User: The target is an RNA polymerase sigma-70 region 4 domain-containing protein from the Terrabacteria group, and the binder is a three-helix minibinder of 63 residues.
Target sequence: MDAKEYLSQIRKLEHKIYYMKLRYEEYEKMSLTIPGPTYGEKIGTNPNRNTDAPFLKWLYKKDELERDIIALEEKLKIIKTDVILKIEKIDNESYKTILIKRYFERKTWDEIATIIFVSRSTVKRWHEEAINILNKKVIV
Starting binder, the first baseline: QEELRRLFFELYEKYERSGGDEGYYMAAQAVMILLEAQENGDDADDVEEQLEDLAEAAAEEHQ

Backbone model:
Amino acid sequence: MDAKEYLSQIRKLEHKIYYMKLRYEEYEKMSLTIPGPTYGEKIGTNPNRNTDAPFLKWLYKKDELERDIIALEEKLKIIKTDVILKIEKIDNESYKTILIKRYFERKTWDEIATIIFVSRSTVKRWHEEAINILNKKVIV
Amino acid sequence: QEELRRLFFELYEKYERSGGDEGYYMAAQAVMILLEAQENGDDADDVEEQLEDLAEAAAEEHQ
Repeated sequence: MDAKEYLSQIRKLEHKIYYMKLRYEEYEKMSLTIPGPTYGEKIGTNPNRNTDAPFLKWLYKKDELERDIIALEEKLKIIKTDVILKIEKIDNESYKTILIKRYFERKTWDEIATIIFVSRSTVKRWHEEAINILNKKVIV
Repeated sequence: QEELRRLFFELYEKYERSGGDEGYYMAAQAVMILLEAQENGDDADDVEEQLEDLAEAAAEEHQ
């Protein structure tokens, strides 16, 4: 696995989780939306019994999705921990800072340049070198 | 904003239903940049830089 692909797993997984949470909100809304009540009550009956099936369907979908979200959040924690441990093996504090600010904090190249007091082009050059170190020395 | 959240949702859904079409994925990522800018208070220059970085990454992937 290439180091850029390895680092991009964090953002890819975060966006998949965000998507799944949006679906969770949709299913939750569906599970709380009772189909329009039966017009007029019939004598001697409680007409609400037919709303349970659609409500339960969305509840089951919501519960299944929640388990999937939790599993992905645990996977994300494991990936983040592994990435941090590999970054910490780089023997250059500026390179480590660039990787963390870029891939965990989502800073732009110019923001990183300001933080470490170098030019944008230097940040991009040092980022390329940090990636090269990960590919050759750490991911082995 | 709810409009951007819905747009991200629709694009990501198309990405998954297409079996991983990178065009839908890149579009979803661009919308995500806008969503995060609203939440974090990023200004237009920050957003422009993030979109340029996204486009640059997409071009590298196709070489």
Where does the binder sit?

Advisor: Helices 1 and 2 of the binder lie along a target helix running from R11 to E26, rich in basic and aromatic residues. Binder F8, F9 and Y12 rest on target Y18, Y19 and neighbors, and binder M32 covers H15 and Y18. Helix 3 lines up acids near target R102, R120 and K124, but its E49 also sits close to the target's own acid D110. Every structure and binding effect here is a plausible guess from a prediction model, not a measurement.

User: Start with R5V/Y25W. What does that variant do?

Advisor: R5V/Y25W is predicted to be tolerated, with no real change, so the baseline stays. On helix 1, R5 gives up its salt bridge with target E25, and V5 touches L22 instead. On helix 2, W25 still lies against K12, as Y25 does. L35 loses touch with Y18, and D53 loses its salt bridge with R120. Perhaps the new nonpolar contact offsets the lost charge pairing.

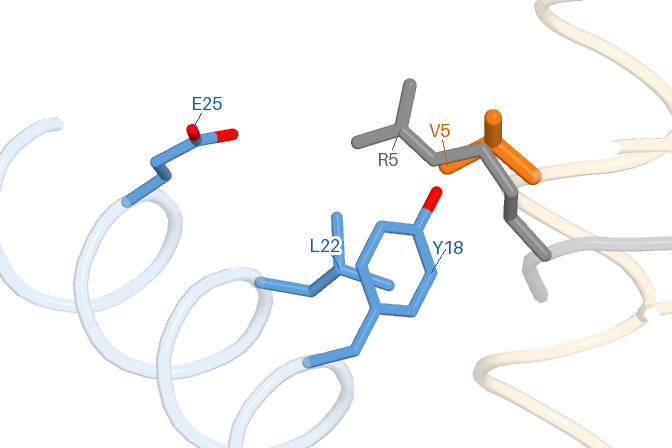
Close-up of R5V near target Y18, L22 and E25, with the old side chain gray, the new one orange and the target's residues blue. Only one of the repeated predictions is pictured each time, with dashes for its possible hydrogen bonds; the discussion ignores those that don't recur across predictions.

User: And F9L/M32R on that same baseline?

Advisor: F9L/M32R is computed to be highly favorable, and both mutations carry forward into a new baseline. On helix 1, L9 keeps touching target Y19 and R23 and trades L22 for E26. On helix 2, R32 still covers H15 and Y18 as M32 does, and adds an H-bond to H15, despite sitting near the like charge of R106. Elsewhere, F8 reaches L22, while E16 and E22 form salt bridges with K16 and K12. The added polar bonding may explain the gain, but the two mutations can't be separated.

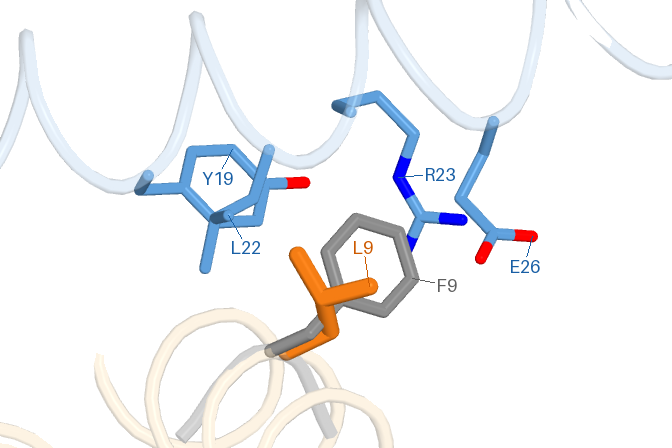
Close-up of F9L near target Y19, L22, R23 and E26.

User: Next on helix 2: M26F/Q29R?

Advisor: M26F/Q29R is predicted to be advantageous, and both mutations join the baseline. Residue 26 has no steady target contact before or after. Q29 only rests against target H15; R29 also H-bonds to H15 and lies along R11. That places two positive charges close together, so the longer side chain's extra contact presumably outweighs some repulsion. Any effect of F26 is not visible in the contacts.

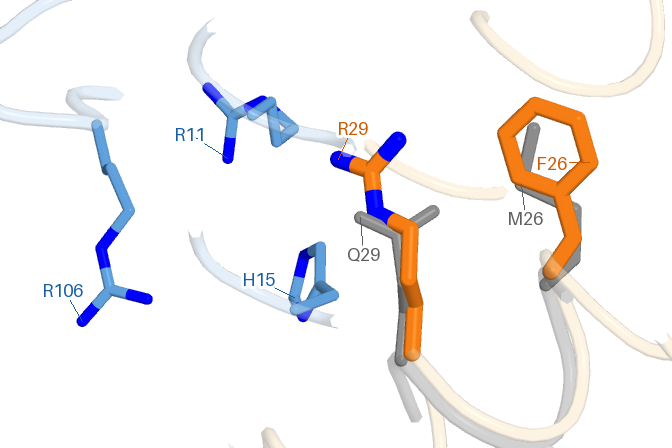
Close-up of Q29R and M26F near target R11, H15 and R106.

User: What about L9P/E13K/Y25F/E36A?

Advisor: L9P/E13K/Y25F/E36A is computed to be strongly unfavorable, and the baseline stands. The model no longer places the binder with confidence, so only the old contacts can be read. L9 touches target Y19, L22 and R23; E13 bonds to Y19 and R23; Y25 lies on K12 and H15; E36 pairs with R106. Proline tends to break helices, which makes L9P a likely contributor, though blame can't be assigned among the four.

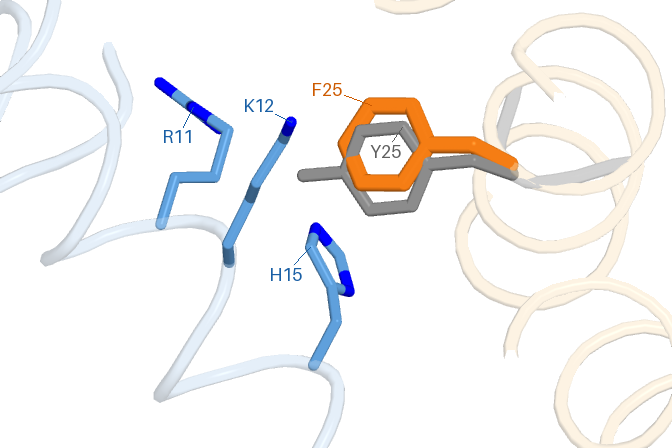
Close-up of Y25F near target R11, K12 and H15, with the variant laid onto the earlier design's pose.

User: Then R5H/R29K/E36D/E60Q, which are all fairly conservative swaps?

Advisor: R5H/R29K/E36D/E60Q is predicted to be severely damaging, and the baseline is unchanged. Again the predicted pose is unreliable. In the baseline, R5 pairs with target E25, R29 contacts R11 and H15, E36 pairs with R106, and E60 on helix 3 pairs with K124. Glutamine has no charge to offer K124, which may matter, but K29 and D36 keep their charges, and the contacts don't show which mutation is costly.

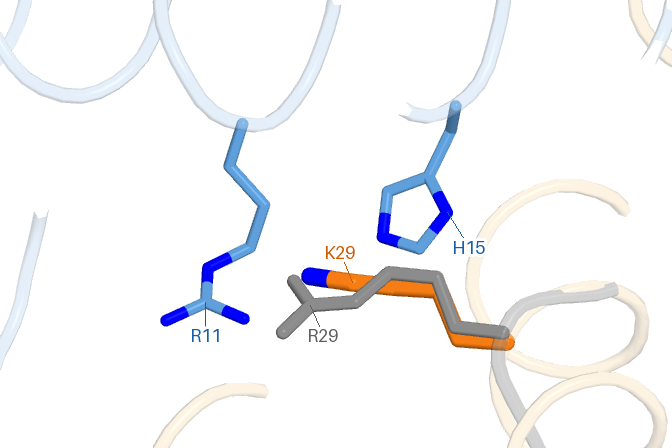
Close-up of R29K near target R11 and H15, with the variant laid onto the earlier design's pose.

User: How does E16H/E60V fare?

Advisor: E16H/E60V is computed to be unfavorable, so neither mutation is kept. Here the pose survives and the change is readable: E16 loses its salt bridge with target K16, E60 loses its own with K124, and neither H16 nor V60 finds a steady contact. Removing two acids that face lysines probably accounts for the result, in proportions that stay unknown.

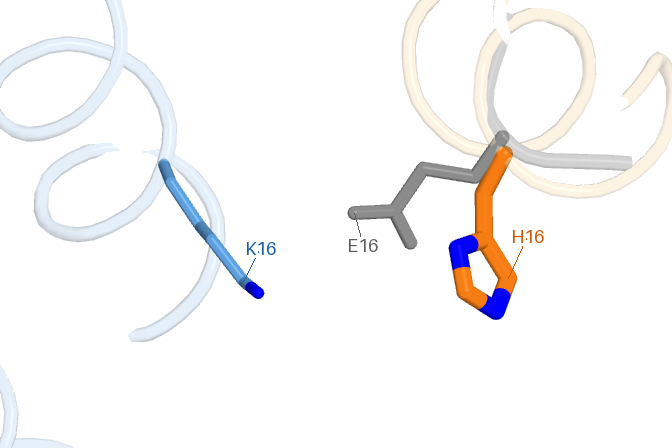
Close-up of E16H near target K16.

User: And Y25F/E56R?

Advisor: Y25F/E56R is predicted to be severely damaging, and the baseline holds. Y25 lies on target K12 and H15, while E56 on helix 3 makes salt bridges with R120 and K124. The model offers no dependable pose for the variant. Arginine at 56 would put positive charge where two basic residues wait, so repulsion is a reasonable suspicion; the share due to losing tyrosine's hydroxyl is unresolved.

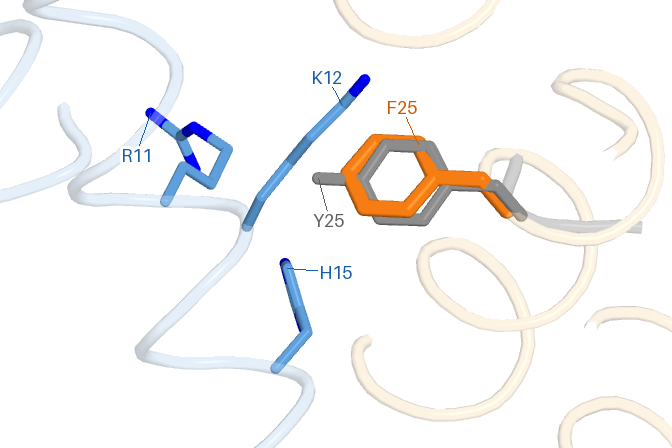
Close-up of Y25F near target R11, K12 and H15, with the variant laid onto the earlier design's pose.

User: What if position 29 goes back to glutamine, as R29Q/Q50R?

Advisor: R29Q/Q50R is predicted to be tolerated, roughly level with the baseline, which stays. Q29 keeps only its touch on target H15, losing the H-bond and the contact with R11. On helix 3, Q50 merely grazes T108, whereas R50 makes a salt bridge with E111. R32 also gains a salt bridge with E14, while E22 and Y25 let go of K12. Gains and losses plausibly cancel.

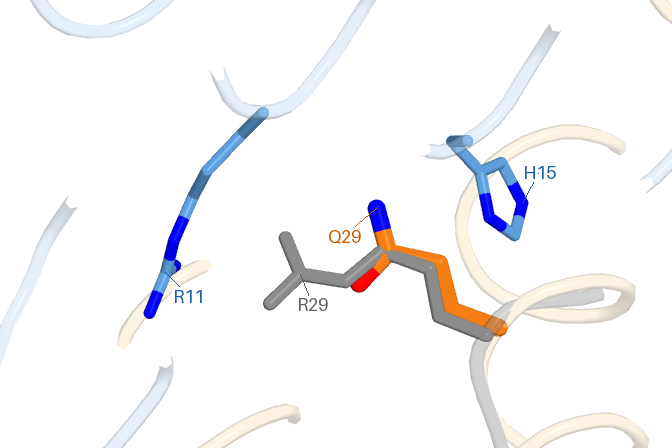
Close-up of R29Q near target R11 and H15.

User: Try F8M/E36I.

Advisor: F8M/E36I is computed to be unfavorable, and the baseline keeps F8 and E36. M8 still touches target H15, Y19 and L22 but leaves Y18, which I36 now covers at the price of E36's salt bridge with R106. E16 and E22 also lose their salt bridges with K16 and K12, and R32 its H-bond to H15. New contacts from R5 to L22 and E49 to the backbone of E111 seem not to make up for that lost polar bonding.

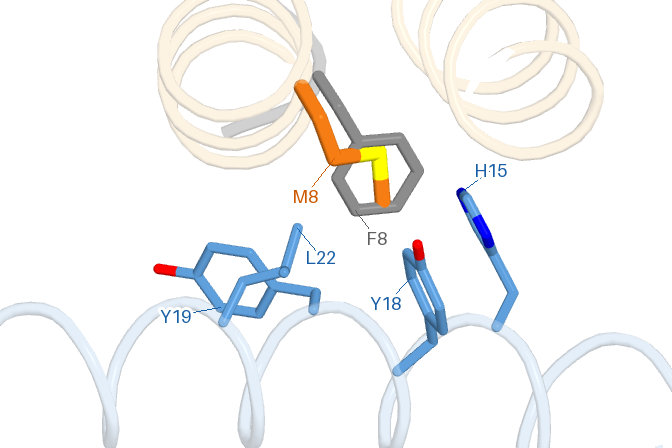
Close-up of F8M near target H15, Y18, Y19 and L22.

User: Now Y12N/R29W/R32L/E56D?

Advisor: Y12N/R29W/R32L/E56D is predicted to be severely damaging, so nothing carries forward. Confidence in the pose collapses. In the baseline, Y12 rests on target H15, K16 and Y19; R29 and R32 both H-bond to H15; E56 pairs with R120 and K124. Asparagine lacks tyrosine's ring and leucine can't replace arginine's polar bonding, so either could contribute, but four changes at once leave the cause open.

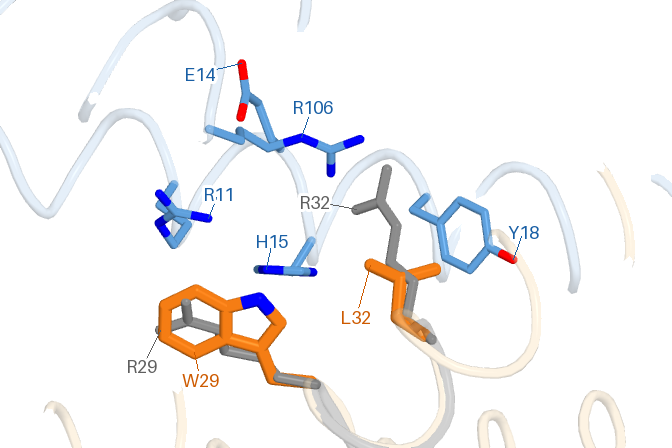
Close-up of R32L and R29W near target R11, E14, H15, Y18 and R106, with the variant laid onto the earlier design's pose.

User: And E22M/A28S/E52A/L54V?

Advisor: E22M/A28S/E52A/L54V is predicted to be advantageous, and all four mutations enter the baseline. On helix 2, M22 gives up E22's salt bridge with target K12 but still lies against it, and S28 H-bonds to H15, where A28 has no steady contact. Positions 52 and 54 on helix 3 contact nothing steadily before or after. R32 gains a salt bridge with E14, while D53 loses an H-bond to the backbone of W109. The added polar bonds around H15 and E14 may help, though no single mutation earns the credit.

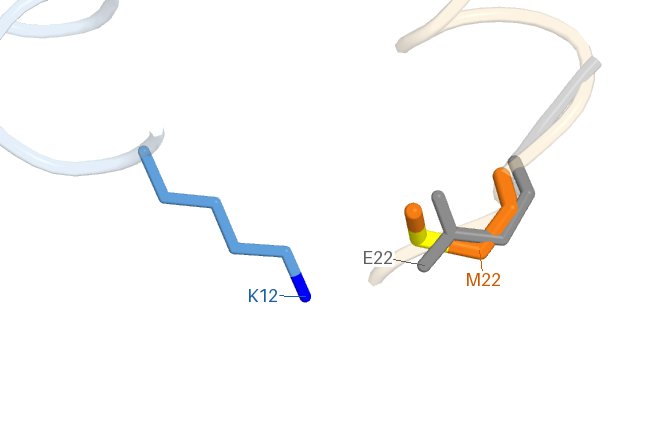
Close-up of E22M near target K12.

User: On this baseline, E13K/E56A?

Advisor: E13K/E56A is computed to be strongly unfavorable, and the baseline remains. E13 bonds to target Y19 and R23, and E56 holds R120 and K124. With the variant, the model can't settle the binder reliably. Both mutations remove an acid facing basic residues, and K13 would bring a positive charge toward R23, so lost charge pairing is the likeliest reading.

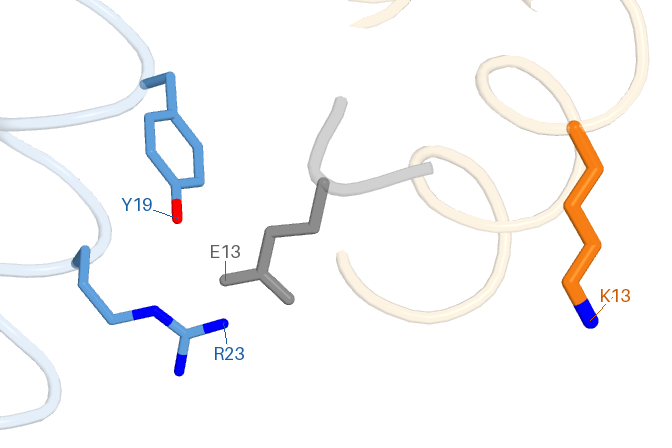
Close-up of E13K near target Y19 and R23, with the variant laid onto the earlier design's pose.

User: F8V/Y25Q/S28H/R32L?

Advisor: F8V/Y25Q/S28H/R32L is predicted to be severely damaging, and none of it is kept. All four positions surround target H15: F8 also touches Y18, Y19 and L22, Y25 touches K12, S28 H-bonds to H15, and R32 adds a salt bridge with E14. No trustworthy pose remains. V8 and Q25 lack the aromatic rings they replace, which plausibly weakens the predicted hold, but the mutations can't be told apart.

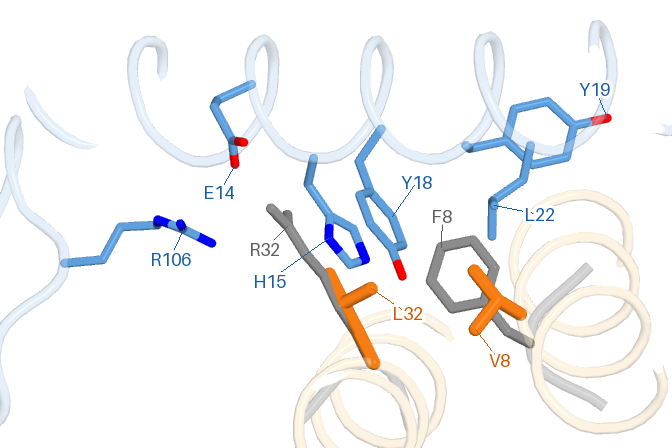
Close-up of R32L and F8V near target E14, H15, Y18, Y19, L22 and R106, with the variant laid onto the earlier design's pose.

User: L9M/R32N/E49D/E60N?

Advisor: L9M/R32N/E49D/E60N is computed to be strongly unfavorable, leaving the baseline as it is. L9 touches target Y19 and R23, R32 pairs with E14, E49 H-bonds to T108 near the acids D110 and E111, and E60 pairs with K124. The variant's pose is too uncertain to read. N32 and N60 carry no charge to pair with E14 and K124, a probable but unproven cause.

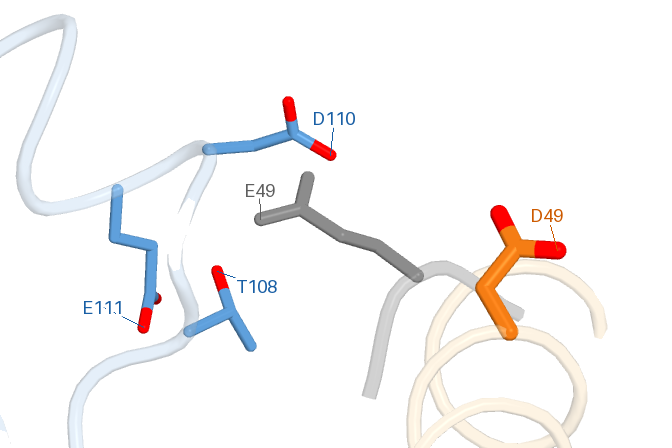
Close-up of E49D near target T108, D110 and E111, with the variant laid onto the earlier design's pose.

User: What about E3A/L9F/E13D/E49M?

Advisor: E3A/L9F/E13D/E49M is predicted to be tolerated, about even with the baseline, which stays. Position 3 has no steady contact either way. F9 regains target L22 alongside Y19 and R23. D13 keeps the H-bond to Y19 and the salt bridge with R23. M49 loses the H-bond to T108 but touches T108, D110 and E111 without a like charge beside those acids, which may balance the loss.

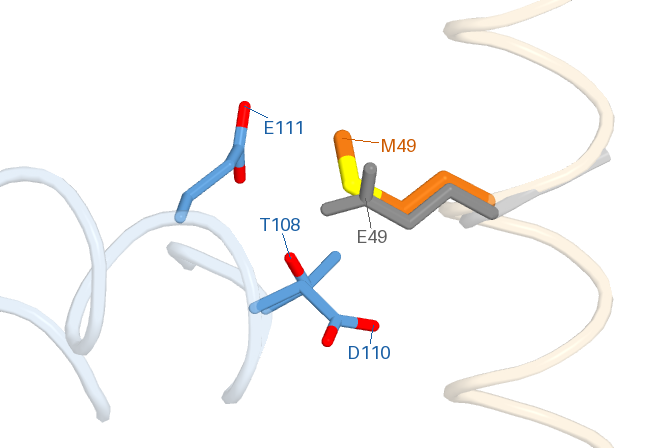
Close-up of E49M near target T108, D110 and E111.

User: S28D/L35R?

Advisor: S28D/L35R is predicted to be severely damaging, and S28 and L35 stay. S28 H-bonds to target H15, and L35 has only a light brush with Y18 and L22. The model finds no pose it trusts for the variant. Arginine at 35 puts a charge beside largely nonpolar neighbors, which may be unwelcome; D28's part is unclear.

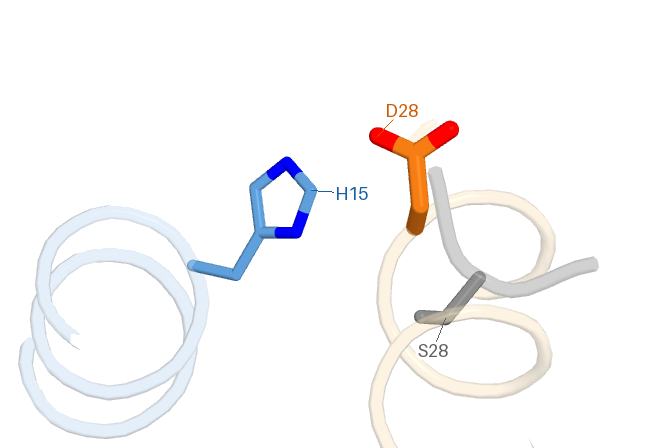
Close-up of S28D near target H15.

User: F8K/Y15R?

Advisor: F8K/Y15R is computed to be strongly unfavorable, so the baseline is untouched. F8 nestles among target H15, Y18, Y19 and L22, and Y15 lightly meets K12. The predicted placement is lost. Both mutations swap an aromatic ring for a positive charge on a face already rich in basic residues, a likely reason that doesn't separate the two.

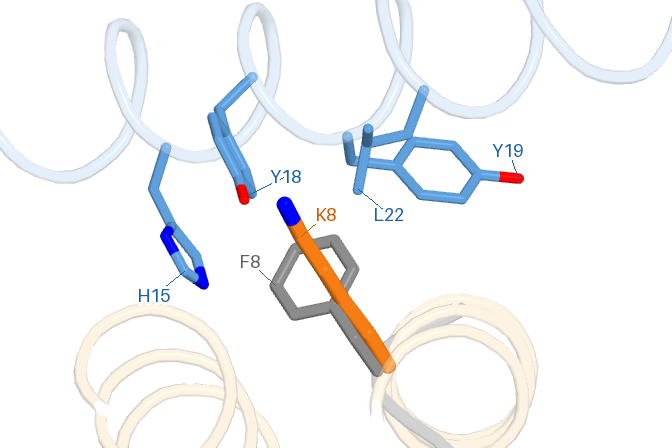
Close-up of F8K near target H15, Y18, Y19 and L22, with the variant laid onto the earlier design's pose.

User: And E13K/E36T/E49A/E56K?

Advisor: E13K/E36T/E49A/E56K is predicted to be severely damaging, and the baseline stands. This time the contacts can be read. K13 still touches target Y19 but loses the H-bond to it and the salt bridge with R23. K56 faces R120 with like charge instead of pairing with R120 and K124. A49 keeps only a faint contact with T108, and T36 meets Y18 as slightly as E36 does. Reversed charge at 13 and 56 is the plainest suspect.

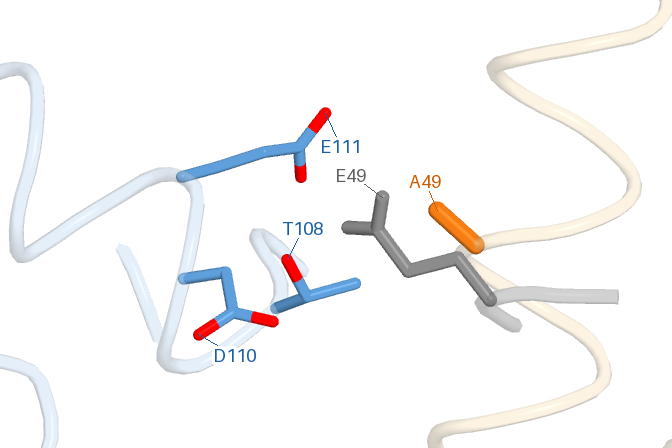
Close-up of E49A near target T108, D110 and E111.

User: So which design is the overall best?

Advisor: It is the current baseline, carrying F9L/M32R, M26F/Q29R and E22M/A28S/E52A/L54V, and it is predicted to be far better than the start.
Overall best binder: QEELRRLFLELYEKYERSGGDMGYYFASRAVRILLEAQENGDDADDVEEQLADVAEAAAEEHQ

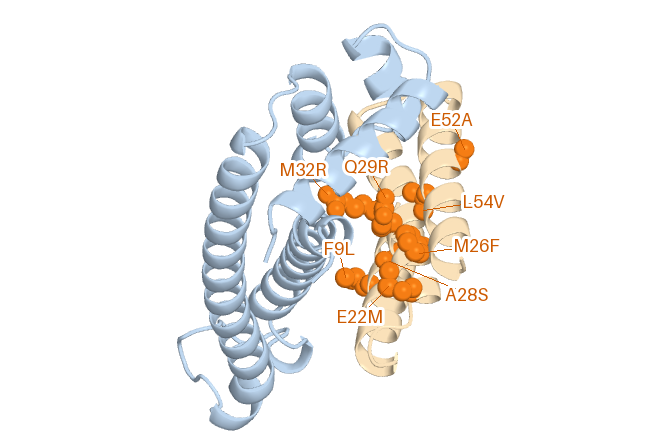
The whole final complex, with the target pale blue, the binder pale orange and the side chains that differ from the start shown as orange spheres.

User: What does this target want from a binder?

Advisor: The predictions favor three things, with the caution that every variant combines mutations.

First, rings and nonpolar bulk on helix 1 against target Y18, Y19 and L22. Keep F8 and Y12; M, V and K at 8 all appear in losing variants. Position 9 accepts L or F, while P and M occur only in failures.

Second, polar reach on helix 2 around target H15. R32 is favored, and L or N there accompanies large losses. S28 suits H15 better than H or D seems to. Position 29 takes R or Q, and 25 takes Y or perhaps W, with F and Q looking risky.

Third, acids facing the target's basic residues: E13 (or D) for R23, E16 for K16, E56 for R120 and K124, E60 for K124. Avoid positive charge at 13 and 56, and avoid neutral replacements at 16 and 60. Position 49 is different, since it lies near target acids: E works and M is tolerated, but A and D appear in poor variants. E36 is best left alone, although its final contacts don't explain why.